# Redesigning a minibinder against NAD(+) diphosphatase

Our target was the NAD(+) diphosphatase from Bacillota.

Target sequence: MEIKYCNNCGKELVLKEIGDEGLLPYCNNCCKAFPSVFNTCVIVAVINDNNIALIKQSYVTTNNWVLIAGYIKKGDSAEQTVLQEVNEETGLSVTKMLYVKSYYYEKKSMLMLGFIAHVNKGEFNISSEVDDISWFPLTTAEQNLRKGSIAYQLCLEAKNRVL

Starting binder: MLTKEQLENRIRYYRFYLELQFQRLLPPSYLEGDDEDDSEFYKAIKAQYEAAYEKFKAFMKANPNADGEEYVDKLIANQ

Predicted structure:
């Protein structure tokens, strides 16, 4: 997303070098910079034994399985978000989590923080936002994900660390 | 007092903020699918965003000194 106008005075922004931040959109009239903004979320490889939970949200994605993910709300930590999203989307409780790495999705200006979350075995109790959920063996689970996606990459990371 | 053009440009700033907030109505998993831009759900959320932006424009033209971010938050809460 590109910011072109000042929210206070409405004048067109210019690019100005701001200290060590490099070129930022800047309002000369209001003397303020406009840093980039983007959404943040967690993406979670939910693991029990050597299996990973994949979900299907066919009203949003038609052809493939995905990982559990959720936006980080103002005031919440990424770890709090993992606990909440896993419980809400699966009905299961996280027993251990591990931060893996971050991924930036340029097309939608989104930072995704990747986690592995271990859960106890139990029956799924999915939210209305989820059409289907299933356990997949980590040995082949990535075959159900869109190749080259962040979910695909995190699934491979989980495979390497768990197996 | 802002000129008409300055008020219109101020409103354009809040368009990107509103777009970011409506993005949060789509689960992040929509980014991992093959048809993210073609889904009926995505199209419905986009239409809600466009309708909210028209309401926002009307409000700001009637209330040029109002806090645009505060009103955007109210629009999202009512969706």
């Amino acid at each position: 997303m590109e910011i072109k106008y000042c929210n206070n005075c409405g004048k067109e922004l210019v690019l100005k070098e701001i200290g060590d931040e490099g070129l930022l959109p800047y309002c000369n009239n209001c003397c303020k910079a406009f840093p980039s903004v983007f959404n943040t979320c967690v993406i979670v490889a939910v693991i029990n034994d050597n299996n990973i939970a994949l979900i299907k949200q066919s009203y949003v994605t038609t052809n493939n399985w995905v990982l559990i993910a959720g936006y980080i709300k103002k005031g919440d930590s990424a770890e709090q978000t993992v606990l909440q999203e896993v419980n809400e989307e699966t009905g299961l409780s996280v027993t251990k989590m591990l931060y893996v790495k971050s991924y930036y999705y340029e097309k939608k200006s989104m930072l995704m923080l990747g986690f592995i979350a271990h859960v106890n075995k139990g029956e799924f109790n999915i939210s209305s936002e989820v059409d289907d959920i299933s356990w997949f063996p980590l040995t082949t689970a990535e075959q159900n994900l869109r190749k080259g996606s962040i979910a695909y990459q995190l699934c491979l990371e989980a495979k390497n660390r768990v197996l | 007092m802002l000129t008409k053009e300055q008020l219109e440009n101020r409103i354009r700033y809040y368009r990107f903020y509103l777009e970011l907030q409506f993005q949060r109505l789509l689960p992040p998993s929509y980014l991992e699918g093959d048809d993210e831009d073609d889904s009926e759900f995505y199209k419905a959320i986009k239409a809600q965003y466009e309708a909210a932006y028209e309401k926002f424009k009307a409000f700001m033209k009637a209330n040029p000194n109002a806090d645009g971010e505060e009103y955007v938050d109210k629009l999202i809460a009512n969706q």

Every structure and every shift in binding described here was computed, and none was confirmed by measurement.

## Trial 1: Y14N and E32F

We began with Y14N and E32F. Binder Tyr14 rested against target Asn7, while Glu32 hydrogen-bonded to the target's Ser149 and the backbone of Ile150 and Ala151.

The pair was predicted to make the binder less sticky, so the starting design remained our template, the best so far. Asn14 lost contact, and Phe32 lay against target Met112 and Ile150. A ring cannot accept those hydrogen bonds, which probably contributed.

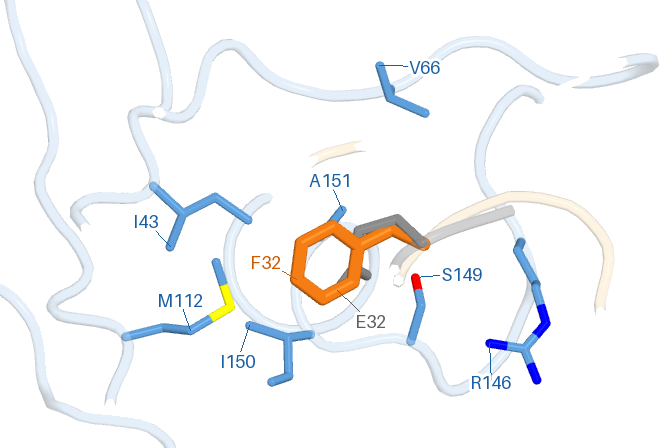
E32F near target Met112, Ser149 and Ile150, with the old side chain gray, the new one orange and target residues blue. These views use one predicted model apiece and draw its polar contacts as dashes; the text goes by what most predictions agree on, which may be fewer bonds.

## Trial 2: Y14G and Q23F

Next came Y14G, again beside target Asn7, and Q23F. Binder Gln23 hydrogen-bonded to target Asn39 and the Lys108 backbone, and touched Met110.

This variant was predicted to associate far less readily than the template. No reliable bound arrangement emerged, so contacts could not explain the drop.

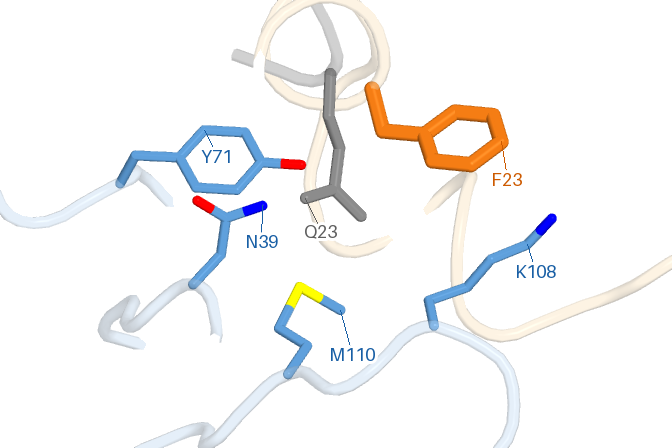
Q23F with target Asn39, Tyr71, Lys108 and Met110.

## Trial 3: M1G and F16G

M1G and F16G each removed a side chain. The binder's Met1 had no lasting contact, whereas Phe16 covered the target's Met1, Ile3 and Val37.

The modelled interface bound better, and this variant became the template. Gly16 only grazed target Met1, but binder Tyr13 and Tyr17 now reached it. Removing the ring perhaps let that methionine settle against the helix, although neither change was tested alone.

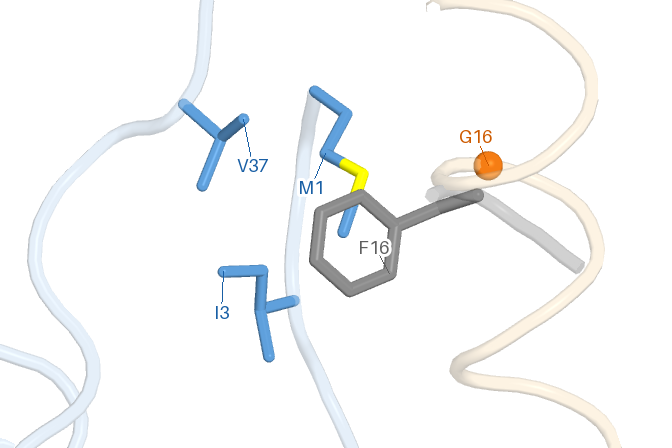
F16G with target Met1, Ile3 and Val37.

## Trial 4: L20S and Y30L

We then tried L20S and Y30L. Binder Leu20 nestled against target Met1, Val37 and Phe38, and Tyr30 leaned on target Val60.

Predicted binding was much weaker than the template's. Leu30 still reached Val60, but Ser20 merely brushed target Asn39. Serine was probably too small and polar for leucine's greasy patch.

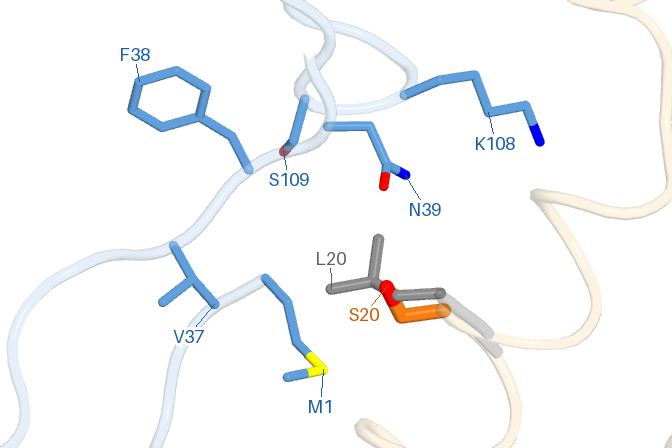
L20S with target Met1, Val37, Phe38 and Asn39.

## Trial 5: Q6E, G16A and Y30H

Here Q6E joined G16A and Y30H. Binder Gln6 skimmed target Cys9, Gly10 and Lys11, Gly16 grazed target Met1, and Tyr30 touched target Val60.

These were predicted to leave the binder far less potent at binding. Glu6 gained a salt bridge to Lys11, His30 kept Val60, and Ala16 met Met1. However, binder Tyr13 and Tyr17 lost Met1, and Gln23 lost its bond to target Asn39, perhaps outweighing the gains.

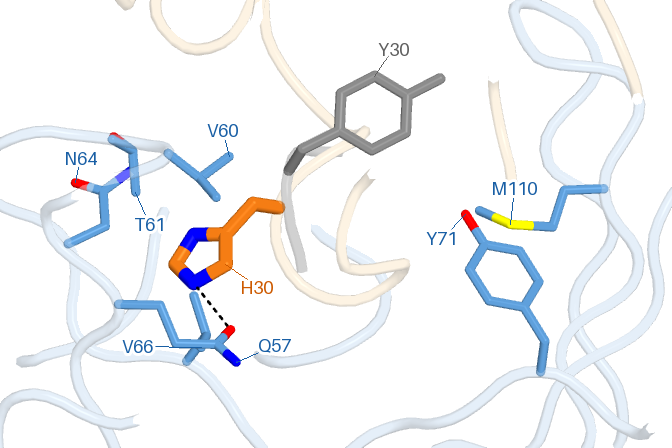
Y30H with target Gln57, Val60 and Val66.

## Trial 6: Q6G, N9T and Y14F

Q6G, N9T and Y14F all lay on the first helix. Binder Gln6 skimmed the target's Gly10 loop, Asn9 touched target Tyr5 and Gly10, and Tyr14 hydrogen-bonded to target Asn7.

Computed recognition of the target was far poorer. Gly6 stayed peripheral, Thr9 kept a hydrogen bond to Gly10's backbone, and Phe14 scarcely reached Asn7. Binder Tyr13 also lost target Met1 and Phe34, suggesting that the helix sat less snugly.

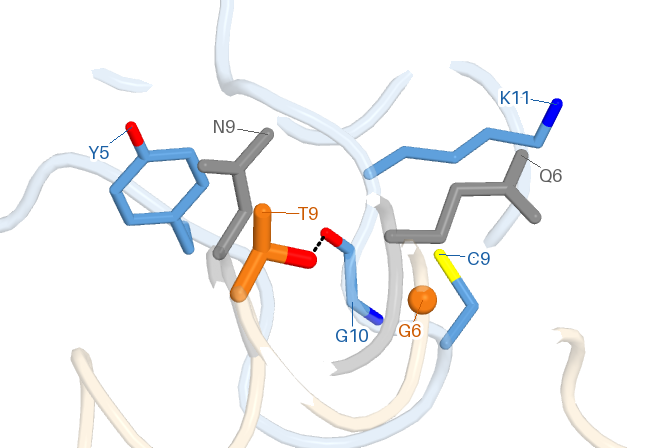
N9T and Q6G with target Tyr5, Cys9, Gly10 and Lys11.

## Trial 7: Y14F and S29T

Y14F returned, this time with S29T. Binder Tyr14 bonded to target Asn7, while Ser29 hydrogen-bonded to target Gln57 and touched Val66.

The variant was predicted to be about as sticky as the template, which we kept. Thr29, still bearing a hydroxyl, preserved both contacts. Phe14 rested on Asn7 without the hydrogen bond, so that bond seemed dispensable here, perhaps because binder Glu69 now supplied one.

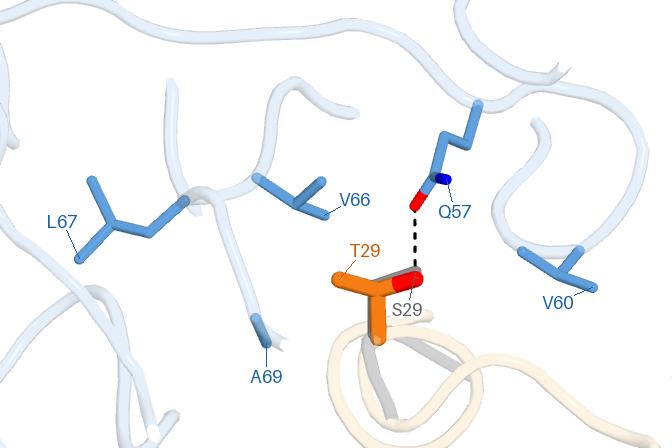
S29T with target Gln57, Val60 and Val66.

## Trial 8: Q6H, E32D and D34E

Next we combined Q6H, E32D and D34E. Binder Gln6 lay loosely by target Lys11, Glu32 bonded to the target's Ser149–Ala151 stretch, and Asp34 touched target Arg146.

This variant was expected to associate less readily. His6 met Gly10 and Lys11, and Glu34 moved to target Val60 and Thr62. Asp32 kept the bonds to the Ile150 and Ala151 backbone but lost the Ser149 bond and contact with target Val66, possibly for lack of reach.

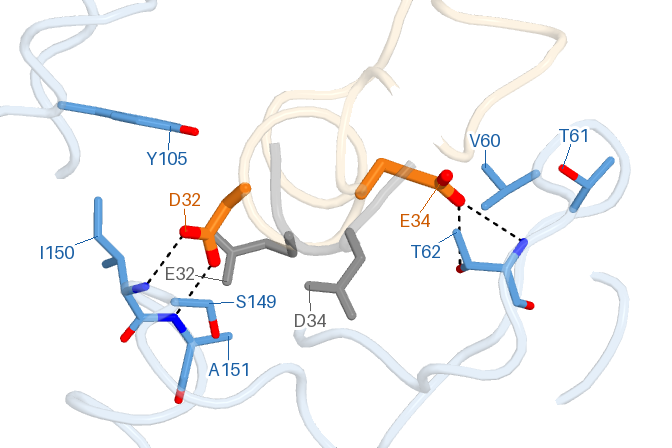
E32D and D34E with target Val60, Thr62, Ser149, Ile150 and Ala151.

## Trial 9: L20Y, L31N and E32R

L20Y came with L31N and E32R. Binder Leu20 occupied the target's Val37 patch, Leu31 sat among target Tyr105, Lys108, Met110 and Met112, and Glu32 held the Ser149–Ala151 stretch.

The predicted interface bound far worse. Tyr20 kept Val37 and Phe38, but Asn31 left its pocket and Arg32 found no stable partner. Likely, a polar amide suited the greasy pocket poorly, and a positive side chain could not replace a carboxylate facing backbone amides.

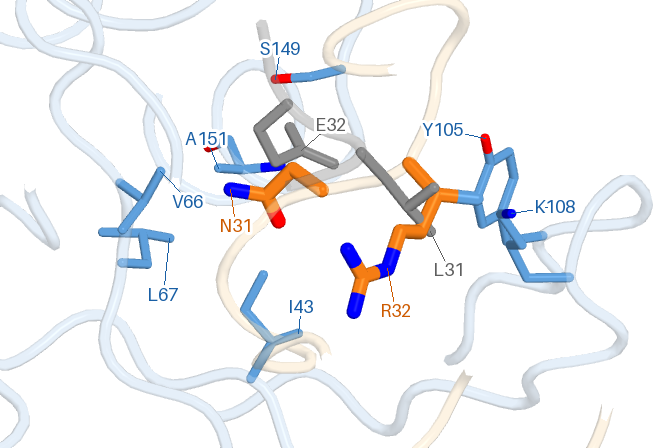
E32R and L31N with target Tyr105, Lys108, Ser149 and Ala151, the old binder superimposed on the new pose.

## Trial 10: Q23E and L31M

Q23E and L31M roughly preserved size. Binder Gln23 bonded to target Asn39 and the Lys108 backbone, and Leu31 filled the pocket reaching target Met112.

The variant was computed to bind much less strongly. Glu23 formed a salt bridge with Lys108 but lost both those bonds, while Met31 missed Met112. Glutamate cannot donate hydrogen bonds as glutamine does, which may have mattered.

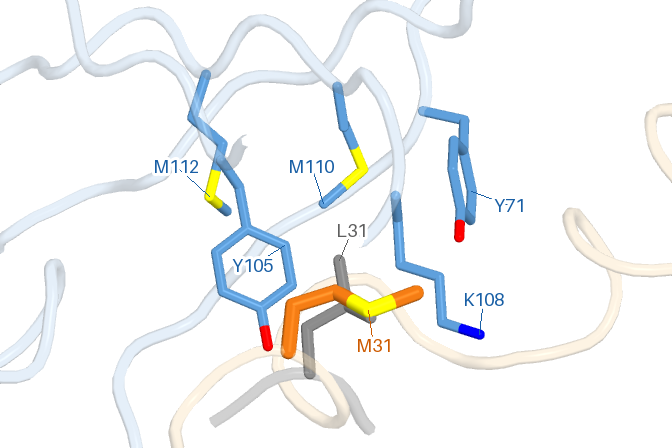
L31M with target Tyr105, Lys108, Met110 and Met112.

## Trial 11: R24K and F41V

We moved on to R24K and F41V. Binder Arg24 hydrogen-bonded to target Asn39 and the Ile72 backbone, and Phe41 covered target Tyr59 and Val60.

The predictions made this binder less potent than the template. Lys24 stayed against Asn39 and Tyr71 without either bond, and Val41 reached only Tyr59. Arginine's branched tip and phenylalanine's breadth may both have been missed.

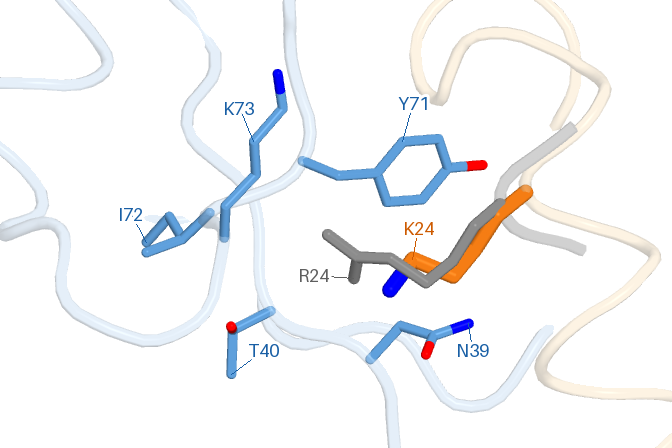
R24K with target Asn39, Tyr71 and Ile72.

## Trial 12: N9Y and R10Q

N9Y and R10Q altered neighbors. Binder Asn9 bonded to target Gly10's backbone, and Arg10 lay along target Asn7 and Asn8.

Predicted recognition was poorer. Tyr9 touched target Tyr5 and Gly10 without that bond, while Gln10 gained bonds to the Asn7 and Asn8 backbone. Binder Tyr13 again lost target Met1 and Phe34, a possible cause.

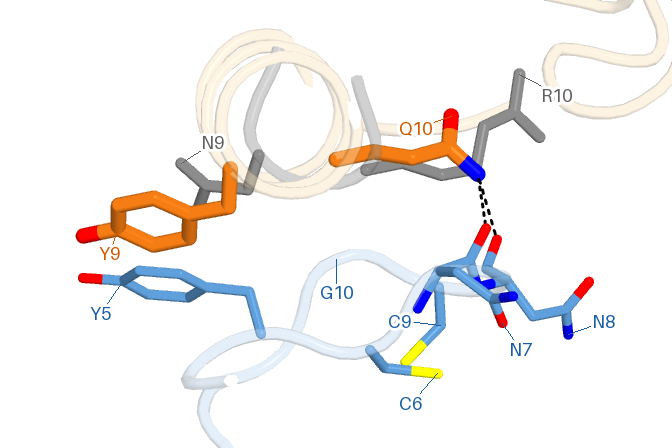
R10Q and N9Y with target Tyr5, Asn7, Asn8 and Gly10.

## Trial 13: Q23E, L26F and P27F

Q23E reappeared with L26F and P27F. Binder Gln23 bridged target Asn39 and Lys108, Leu26 bonded through its backbone to target Tyr71, and Pro27 touched target Tyr59 and Val60.

The modelled binder was far less sticky. Glu23 again traded hydrogen bonds for a salt bridge, and Phe26 lost contact. Phe27 took over target Cys41, Ala69, Gly70 and Tyr71, where binder Pro28 had sat, suggesting a displaced loop.

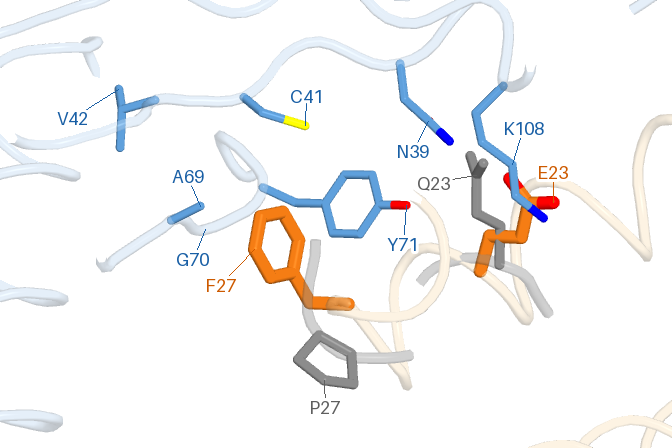
P27F and Q23E with target Asn39, Cys41, Tyr71 and Lys108.

## Trial 14: G16M, L20S and Q23N

G16M, L20S and Q23N ran along one helix face. Binder Gly16 grazed target Met1, Leu20 covered target Val37 and Phe38, and Gln23 bonded to target Asn39.

Association was predicted to be far less favorable. Met16 touched target Met1 and Ile3, but binder Tyr13 and Tyr17 lost Met1. Ser20 and Asn23 hardly reached the target, probably because both were too short.

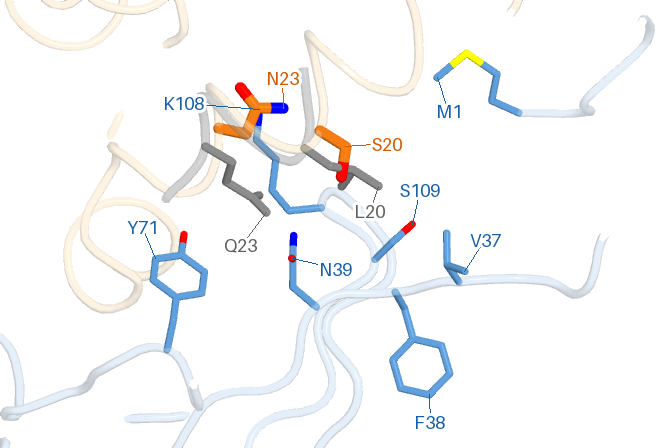
L20S and Q23N with target Val37, Phe38, Asn39 and Tyr71.

## Trial 15: R12K, E36P and K46Q

Here we made R12K, E36P and K46Q. Binder Arg12 rested on target Tyr5, Glu36 hydrogen-bonded to target Tyr105 and paired with Lys107, and Lys46 had no regular partner.

The computed interface bound better, and this became the template. Lys12 kept Tyr5, Pro36 just brushed Tyr105, and Gln46 stayed clear. These contacts did not explain the gain; proline may have stiffened the loop, but it was never tested alone.

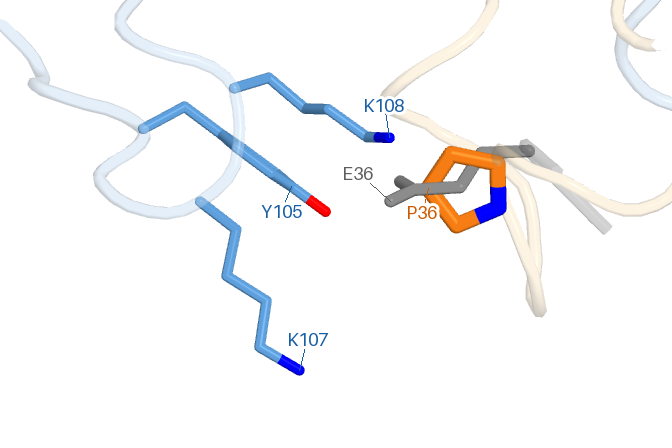
E36P with target Tyr105, Lys107 and Lys108.

## The resulting design

The best design carried M1G, R12K, F16G, E36P and K46Q. It had a confidently modelled interface and was predicted to bind far better than the starting binder.

Final binder: GLTKEQLENRIKYYRGYLELQFQRLLPPSYLEGDDPDDSEFYKAIQAQYEAAYEKFKAFMKANPNADGEEYVDKLIANQ

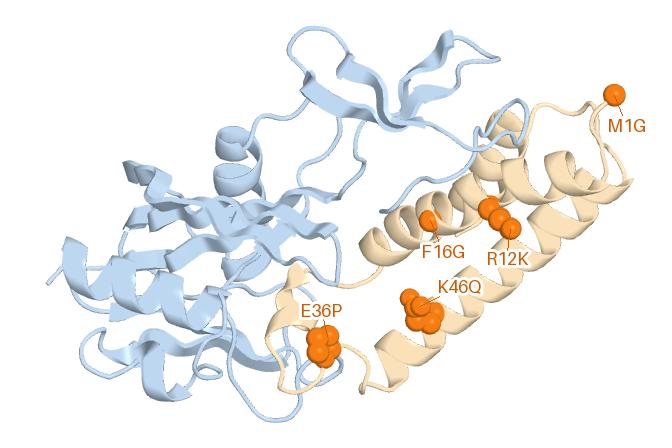
The final complex, with the target pale blue, the binder pale orange and side chains differing from the start as orange spheres.

## What the predictions favored

Because changes always came in groups, these preferences were inferences. The predictions favored leucine at binder positions 20 and 31, facing the hydrophobic patches around target Val37 and Met110. They favored hydrogen bonding elsewhere: a neutral, full-length Gln23 and an Arg24 at target Asn39, and Glu32 at the target's Ser149–Ala151 stretch.

Binder Pro27, Pro28 and Phe41 supplied nonpolar cover around target Val60 and Tyr71, while Gly16 seemed to leave room for binder Tyr13 to meet target Met1. Phe14 and Thr29 were tolerated together.

The things to avoid were small polar residues in place of those leucines, replacements for Gln23 or Glu32, and bulky rings at binder positions 26 and 27. New salt bridges did not rescue predicted binding when the hydrogen bond from binder position 23 to target Asn39 was lost.